# Fitting a nanobody to a bacterial cupin

A glutamate sits between a leucine and a methionine on the N-terminal helix of our target, a cupin from Betaproteobacteria, putting a negative charge between two hydrophobic side chains. The binder is a 118-residue nanobody, numbered sequentially along its chain. Every structure and every effect on binding described here is predicted, and none is measured.

Target: MTRDEFELEMRAAGFTAFTEVSREADGHLDTHSHPFEARALILAGEIRIESDGLSRRYGPGDIFHLAAGAPHSEDYGPAGVHYLAARR

Starting nanobody: EVQLQESGGGLVQAGGSLRLSCAASGSIASNAIMGWYRQAPGKQREVVAVITADGLPLYVDSVKGRFTISRDNAKNTVYLQMNSLKPEDTAVYYCNVKTLDEEITEEWGKGTLVTVSS

Folding the sequences together gives this model.
């Protein structure tokens, strides 16, 4: 999915808060949650999300979805990760 | 199960106009987003325009001012009025119905060819 497509579809779905996020190579974030729903388009690098007993990897053009309150942990690839997050 | 049927494609000269229609058979979610996407030869499919259930249209920059998306919720039909057509608009146009709530659903039409000659 392209950046333009992601932004247009997320706005149509009622996501109005957009943030670009960058994370360091080989970094890790311990299990946490957010009170908001998030959807994120990977622009560069790689992220692994562990949530709901499943581990998934996301690269450029992929989208990850996190429900409000969903516990998850994060691991970043050898080049880090850069993504565009939409929240509601 | 929802099925989507596009119509209105064809051959037109640059500067001309076409109107695309897409009717959904069966039930669609009351919050469904309808849209038009296109795929030119050798390119990835791209969004053209989407319209919310409440009728809010959203466009990519390349078609703003030339294309108008609309929908008729009573008929579960989405339209794309395409004016001031350019050869760059040549593509197969697909209609689409999505929900982007906790349950994500997505249905695609089979596409209609639009050819804009110079």
């Amino acid at each position: 999915m392209t950046r333009d497509e992601f932004e247009l579809e997320m706005r149509a779905a009622g996501f109005t808060a957009f943030t670009e996020v960058s994370r360091e190579a080989d970094g890790h974030l311990d299990t946490h949650s957010h009170p908001f729903e998030a959807r994120a388009l990977i622009l560069a690098g790689e992220i692994r999300i562990e949530s709901d007993g499943l581990s998934r990897r996301y690269g450029p053009g992929d989208i990850f979805h996190l429900a409000a309150g969903a516990p998850h942990s994060e691991d970043y690839g050898p080049a880090g990760v850069h993504y565009l997050a939409a929240r509601r | 199960e929802v099925q989507l049927q596009e119509s209105g494609g064809g051959l037109v000269q640059a500067g001309g106009s076409l109107r695309l229609s897409c009717a959904a058979s069966g039930s669609i979610a009351s919050n469904a987003i309808m849209g038009w996407y296109r795929q030119a030869p050798g390119k990835q499919r791209e969004v053209v325009a989407v319209i919310t259930a409440d009728g809010l249209p959203l466009y990519v920059d390349s078609v703003k001012g030339r294309f108008t998306i609309s929908r008729d919720n009573a008929k579960n039909t989405v339209y794309l009025q395409m004016n001031s057509l350019k050869p760059e608009d040549t593509a197969v146009y697909y209609c689409n119905v999505k929900t982007l709530d906790e349950e994500i659903t997505e249905e695609w039409g089979k596409g209609t060819l639009v050819t804009v000659s110079s």

Each variant is built on the working design, the best so far. At first this is the starting nanobody, which has no reliable placement on the target.

## 1. K98R

Binder Lys98, in CDR3, has no contacts we can assign. Computed binding goes down with arginine, and we keep lysine. The charge is conserved, but without a credible complex the drop cannot be explained.

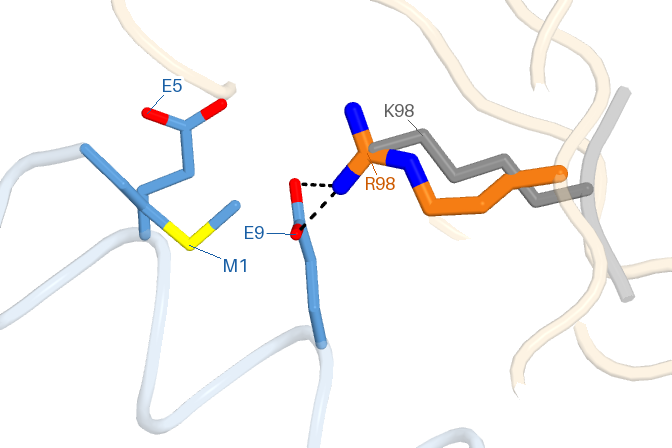
K98R near target Met1, Glu5 and Glu9, with the old side chain gray, the new one orange and target residues blue. In every panel, a dashed line is a polar contact in that particular model; the text follows the consensus of the predictions, so the two can differ.

## 2. A53P

Ala53, in CDR2, likewise has no known partner. Proline leaves computed binding about level and is dropped. It should restrict the backbone, yet the placement remains uncertain.

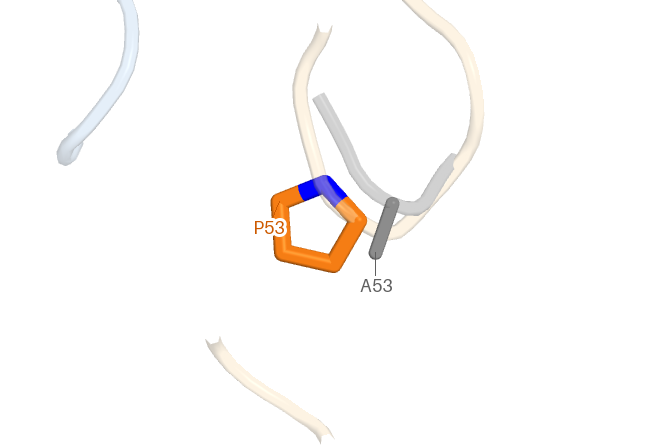
A53P, with no target residue near enough to draw.

## 3. E103R

This edit reverses the charge of CDR3 Glu103, another residue without defined contacts. It is expected neither to help nor to hurt. No dependable complex emerges, and glutamate stays.

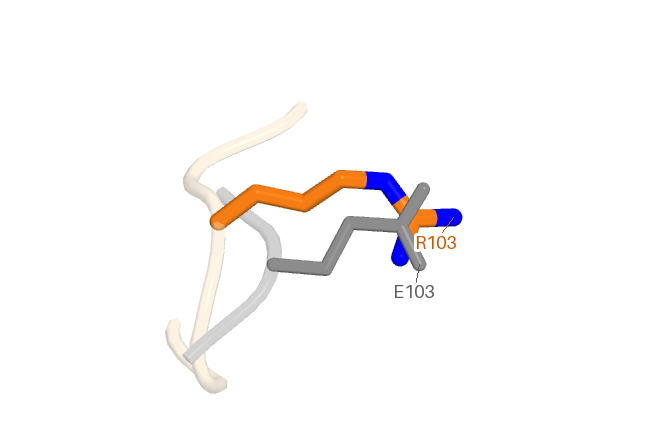
E103R, with no target residue within drawing range.

## 4. D101G

Glycine removes the side chain of CDR3 Asp101, whose partners are also unknown. Computed binding hardly moves, so we retain aspartate. Gly101 does make a backbone hydrogen bond to target Arg39, apparently too little by itself.

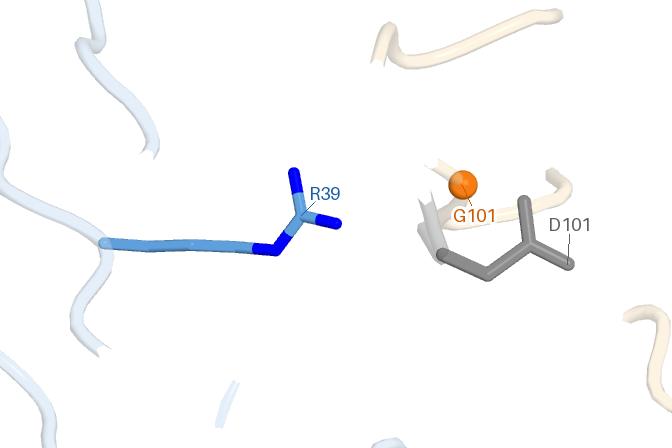
D101G beside target Arg39, with the old binder laid onto the new pose.

## 5. V50L

Val50, in CDR2 and without assigned contacts, is lengthened by one carbon. Computed binding goes up sharply, and this becomes the working design. Leu50 lies against Leu8, Glu9 and Ala12 on the target helix. Its extra reach probably provides a hydrophobic anchor that settles the nanobody in place.

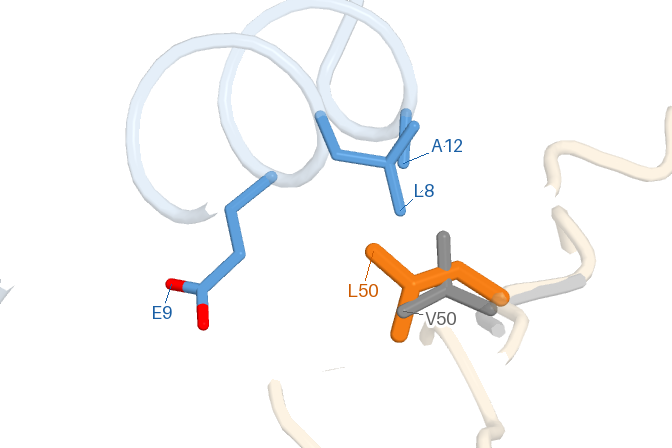
V50L against target Leu8, Glu9 and Ala12.

## 6. E102L

CDR3 Glu102 only grazes target His65. Leucine makes little difference to computed binding and is not kept. It merely brushes His65 and Ala67, so there seems to be little surface here to bury.

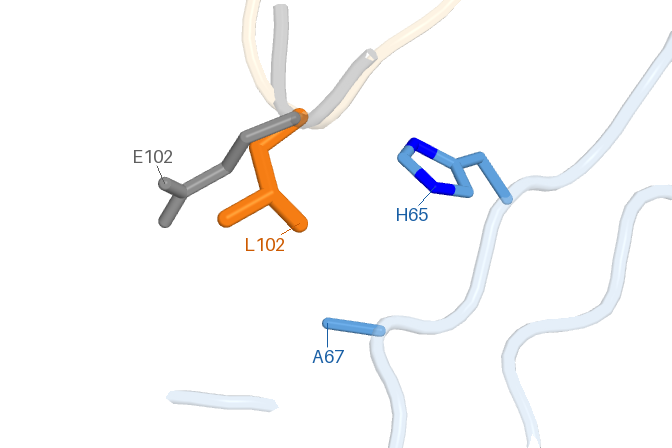
E102L near target His65 and Ala67.

## 7. L50V/L100F

Binder Leu50 covers target Leu8, Glu9 and Ala12, while CDR3 Leu100 rests on Glu9 and Ala13 and hydrogen-bonds through its backbone to Arg88. With both edits, computed binding holds steady, and neither is adopted.

Val50 reaches only Leu8, and binder Val47 loses its contact with that residue. Phe100 keeps the old contacts and adds target Met10, while binder Glu102 gains a backbone hydrogen bond to His65. Gains around CDR3 may offset the loss at position 50.

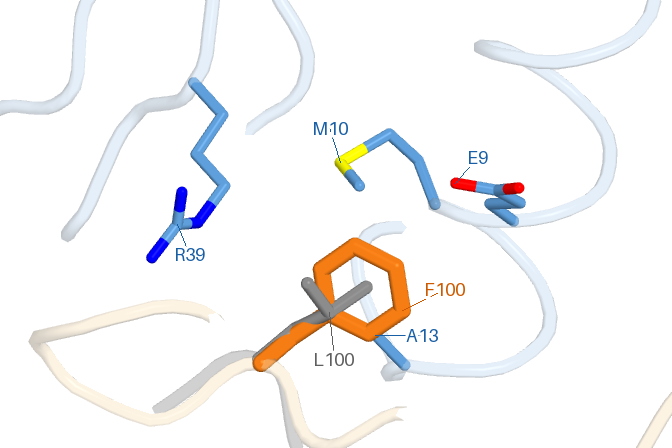
L100F among target Glu9, Met10, Ala13 and Arg39.

## 8. L100Y

Tyrosine replaces binder Leu100, which touches target Glu9, Ala13 and Arg88. The edit is expected to help, and it joins the working design.

Tyr100 hydrogen-bonds to Glu9, lies against Met10, Ala13 and Arg39, and keeps the backbone bond to Arg88. The likely advantage is a ring that spans helix and strand, with a hydroxyl suited to the nearby carboxylate.

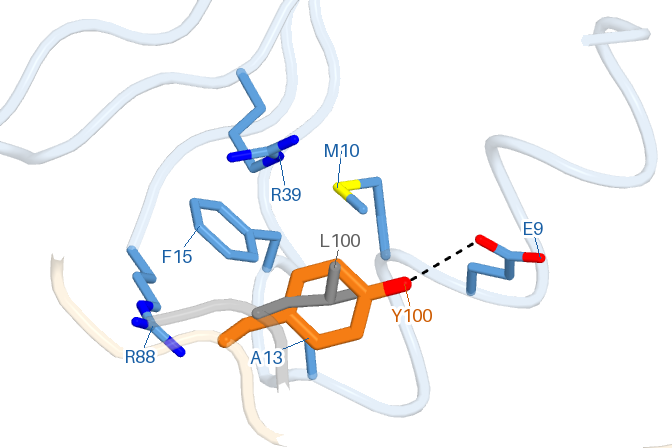
L100Y among target Glu9, Met10, Ala13, Phe15, Arg39 and Arg88.

## 9. L50V

With Tyr100 in place, binder Leu50 is shortened on its own, at its contact with target Leu8, Glu9 and Ala12. Computed binding goes down, so leucine stays. Valine again touches only Leu8, which supports the idea that this position needs enough length to reach along the helix.

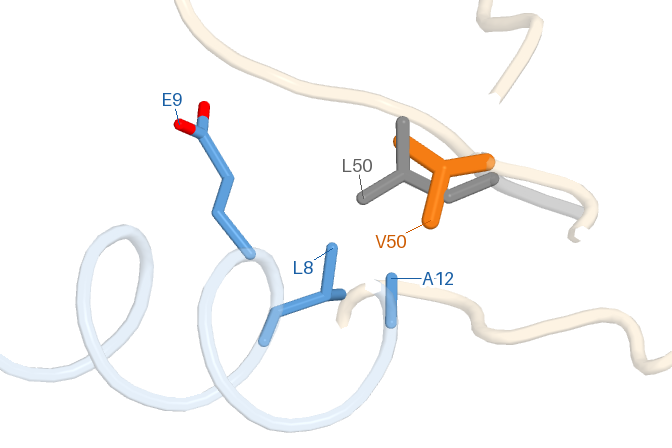
L50V facing target Leu8, Glu9 and Ala12.

## 10. L58R

CDR2 Leu58 sits on target Leu8 and Ala12. Arginine here is expected to hurt badly and is discarded. It contacts Arg11 and Ala12 but leaves Leu8. Giving up hydrophobic cover while placing one positive charge beside another is a plausible cause.

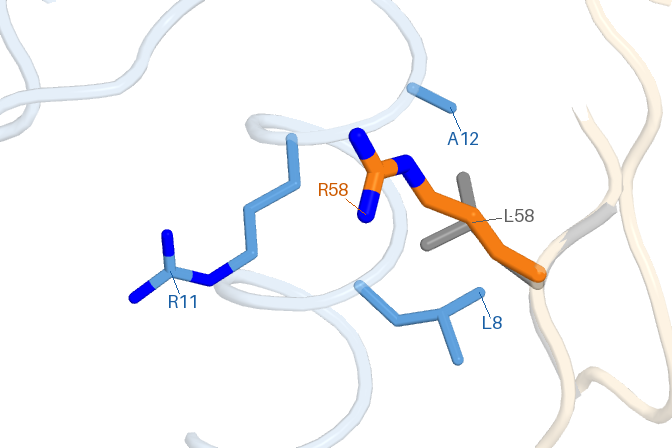
L58R near target Leu8, Arg11 and Ala12.

## 11. Y100N

Asparagine replaces binder Tyr100, the ring that ties target Glu9, Met10 and Ala13 to Arg39 and Arg88. Computed binding goes down, and we keep tyrosine.

Asn100 still touches Ala13 and hydrogen-bonds to its backbone and to Arg88, but loses Glu9, Met10 and Arg39. Binder Lys98 also loses its salt bridge to Glu9, and binder Glu102 presses against the like-charged target Glu37. These polar bonds, even with a new backbone bond from binder Val47 to Glu5, seem a poor substitute for the ring.

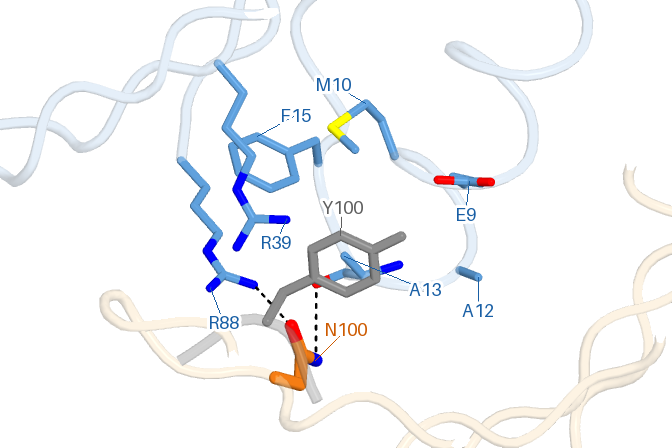
Y100N among target Glu9, Met10, Ala12, Ala13, Phe15, Arg39 and Arg88.

## 12. Y59M/I104W

CDR2 Tyr59 skims target Leu8, and CDR3 Ile104 leans on Arg39. Together the edits send computed binding steeply down, and both are dropped.

Met59 remains peripheral. Trp104 contacts Met10, Phe15 and Arg39, while binder Tyr100 loses its contact with Arg39. The bulky indole may be competing with the tyrosine, although the pair does not isolate either edit.

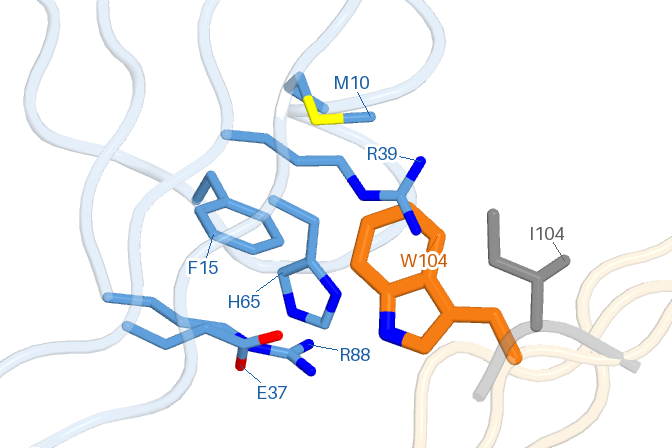
I104W among target Met10, Phe15, Glu37, Arg39, His65 and Arg88.

## 13. Y59L

Binder Tyr59, with its glancing contact to target Leu8, now becomes leucine. Computed binding is essentially unchanged, and tyrosine remains. Leu59 is just as marginal. That tolerance points toward Trp104 as the problem in the previous variant, though methionine is never tested alone.

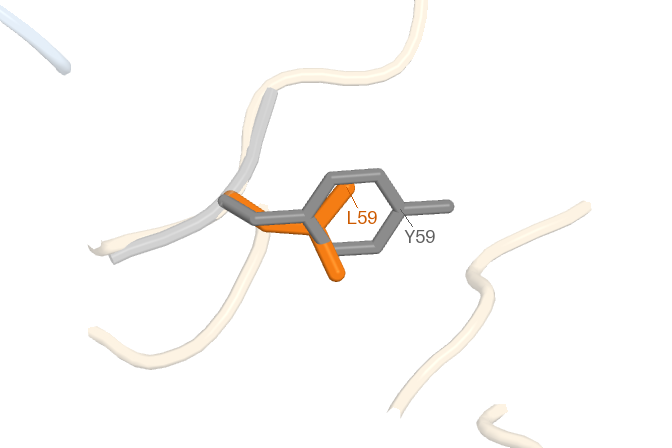
Y59L, with no target residue close enough to show.

## 14. E102T

Threonine replaces binder Glu102 at the fringe of target His65. No real effect on binding is expected, and the edit is set aside. Thr102 only skims Arg39 and His65. Acidic, hydrophobic and small polar side chains fare alike here, probably because none is much engaged.

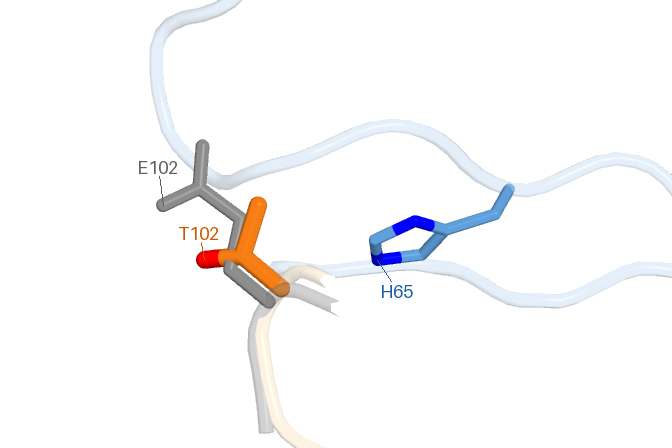
E102T near target His65.

## 15. L50F/D101E

Both binder residues grow: Leu50, seated on target Leu8, Glu9 and Ala12, and Asp101, which lightly touches Glu37 and Arg88. The pair is expected to hurt severely, so the working design stands.

Phe50 meets the same helix residues, and Glu101 makes a backbone hydrogen bond to Arg39. These contacts do not explain the loss. The rigid ring might fit poorly, but either edit could be responsible.

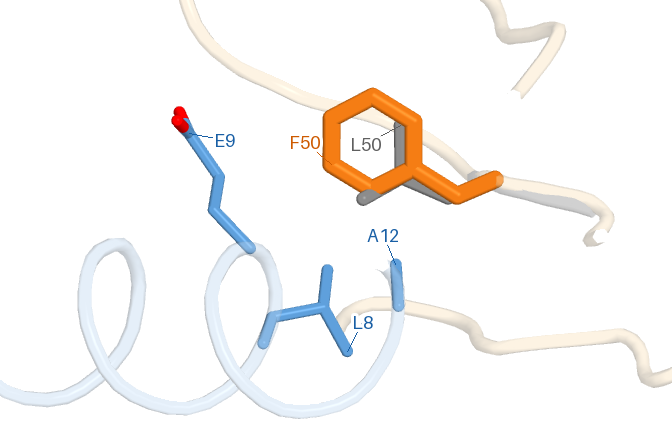
L50F against target Leu8, Glu9 and Ala12.

## 16. T52S/I104D

CDR2 Thr52 rests on target Ala12, and binder Ile104 on Arg39. Computed binding goes up with the two edits, and both enter the working design.

Ser52 keeps the Ala12 contact, while Asp104 forms a salt bridge with Arg39. Pairing that positive charge is an appealing explanation, but a contribution from serine cannot be separated out.

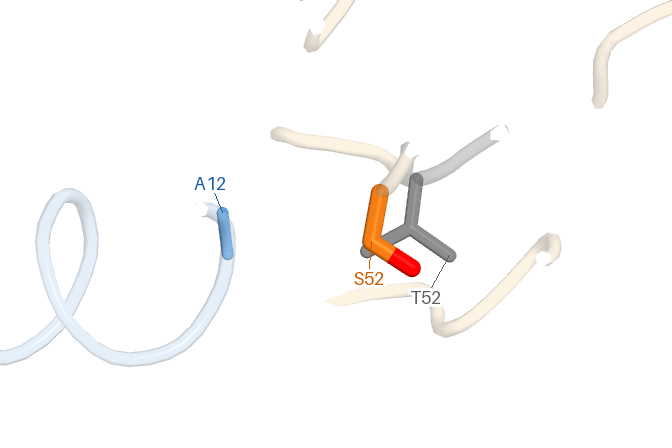
T52S beside target Ala12.

## 17. D104E

Binder Asp104, salt-bridged to target Arg39, gains one methylene. Down goes computed binding, and aspartate is retained. Glu104 keeps the salt bridge, but binder Asp101 loses the backbone hydrogen bond it makes to Arg39 in the working design. The longer side chain may shift the arginine or the loop enough to spoil the shared grip.

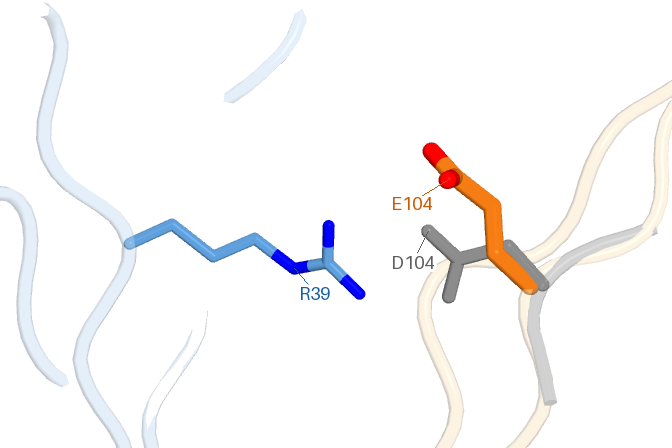
D104E beside target Arg39.

## The final design and the target's preferences

The best design is variant 16, carrying V50L/T52S/L100Y/I104D. Its computed binding is far above that of the start, and its interface is predicted with confidence.

Final nanobody: EVQLQESGGGLVQAGGSLRLSCAASGSIASNAIMGWYRQAPGKQREVVALISADGLPLYVDSVKGRFTISRDNAKNTVYLQMNSLKPEDTAVYYCNVKTYDEEDTEEWGKGTLVTVSS

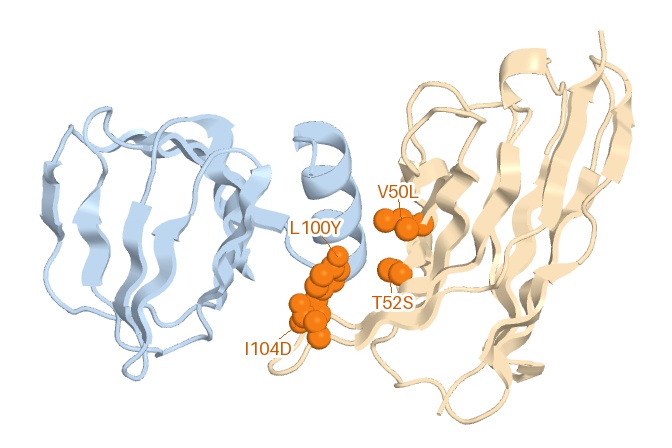
The whole final complex, with the target pale blue, the binder pale orange and side chains that differ from the start as orange spheres.

The predictions favor hydrophobic cover along the target helix at Leu8, Ala12 and Ala13. Binder Leu50 and Leu58 supply it, accompanied by Ile33 of CDR1, framework Val47 and Ser52. Target Glu9 takes polar partners: a salt bridge from Lys98 and hydrogen bonds from Tyr100 and framework Tyr37.

Across to the strands, they favor an aromatic side chain at binder position 100, with tyrosine reaching Met10 and Arg39 while its backbone holds Arg88. At position 104, a short acid pairs with Arg39 and leaves the backbone bond from Asp101 intact.

They disfavor valine at binder position 50, arginine at 58, asparagine at 100 and glutamate in place of Asp104. Large rings at 50 and 104 are suspect, though each appears only alongside another edit. Positions 59 and 102 lie at the rim and offer little predicted gain.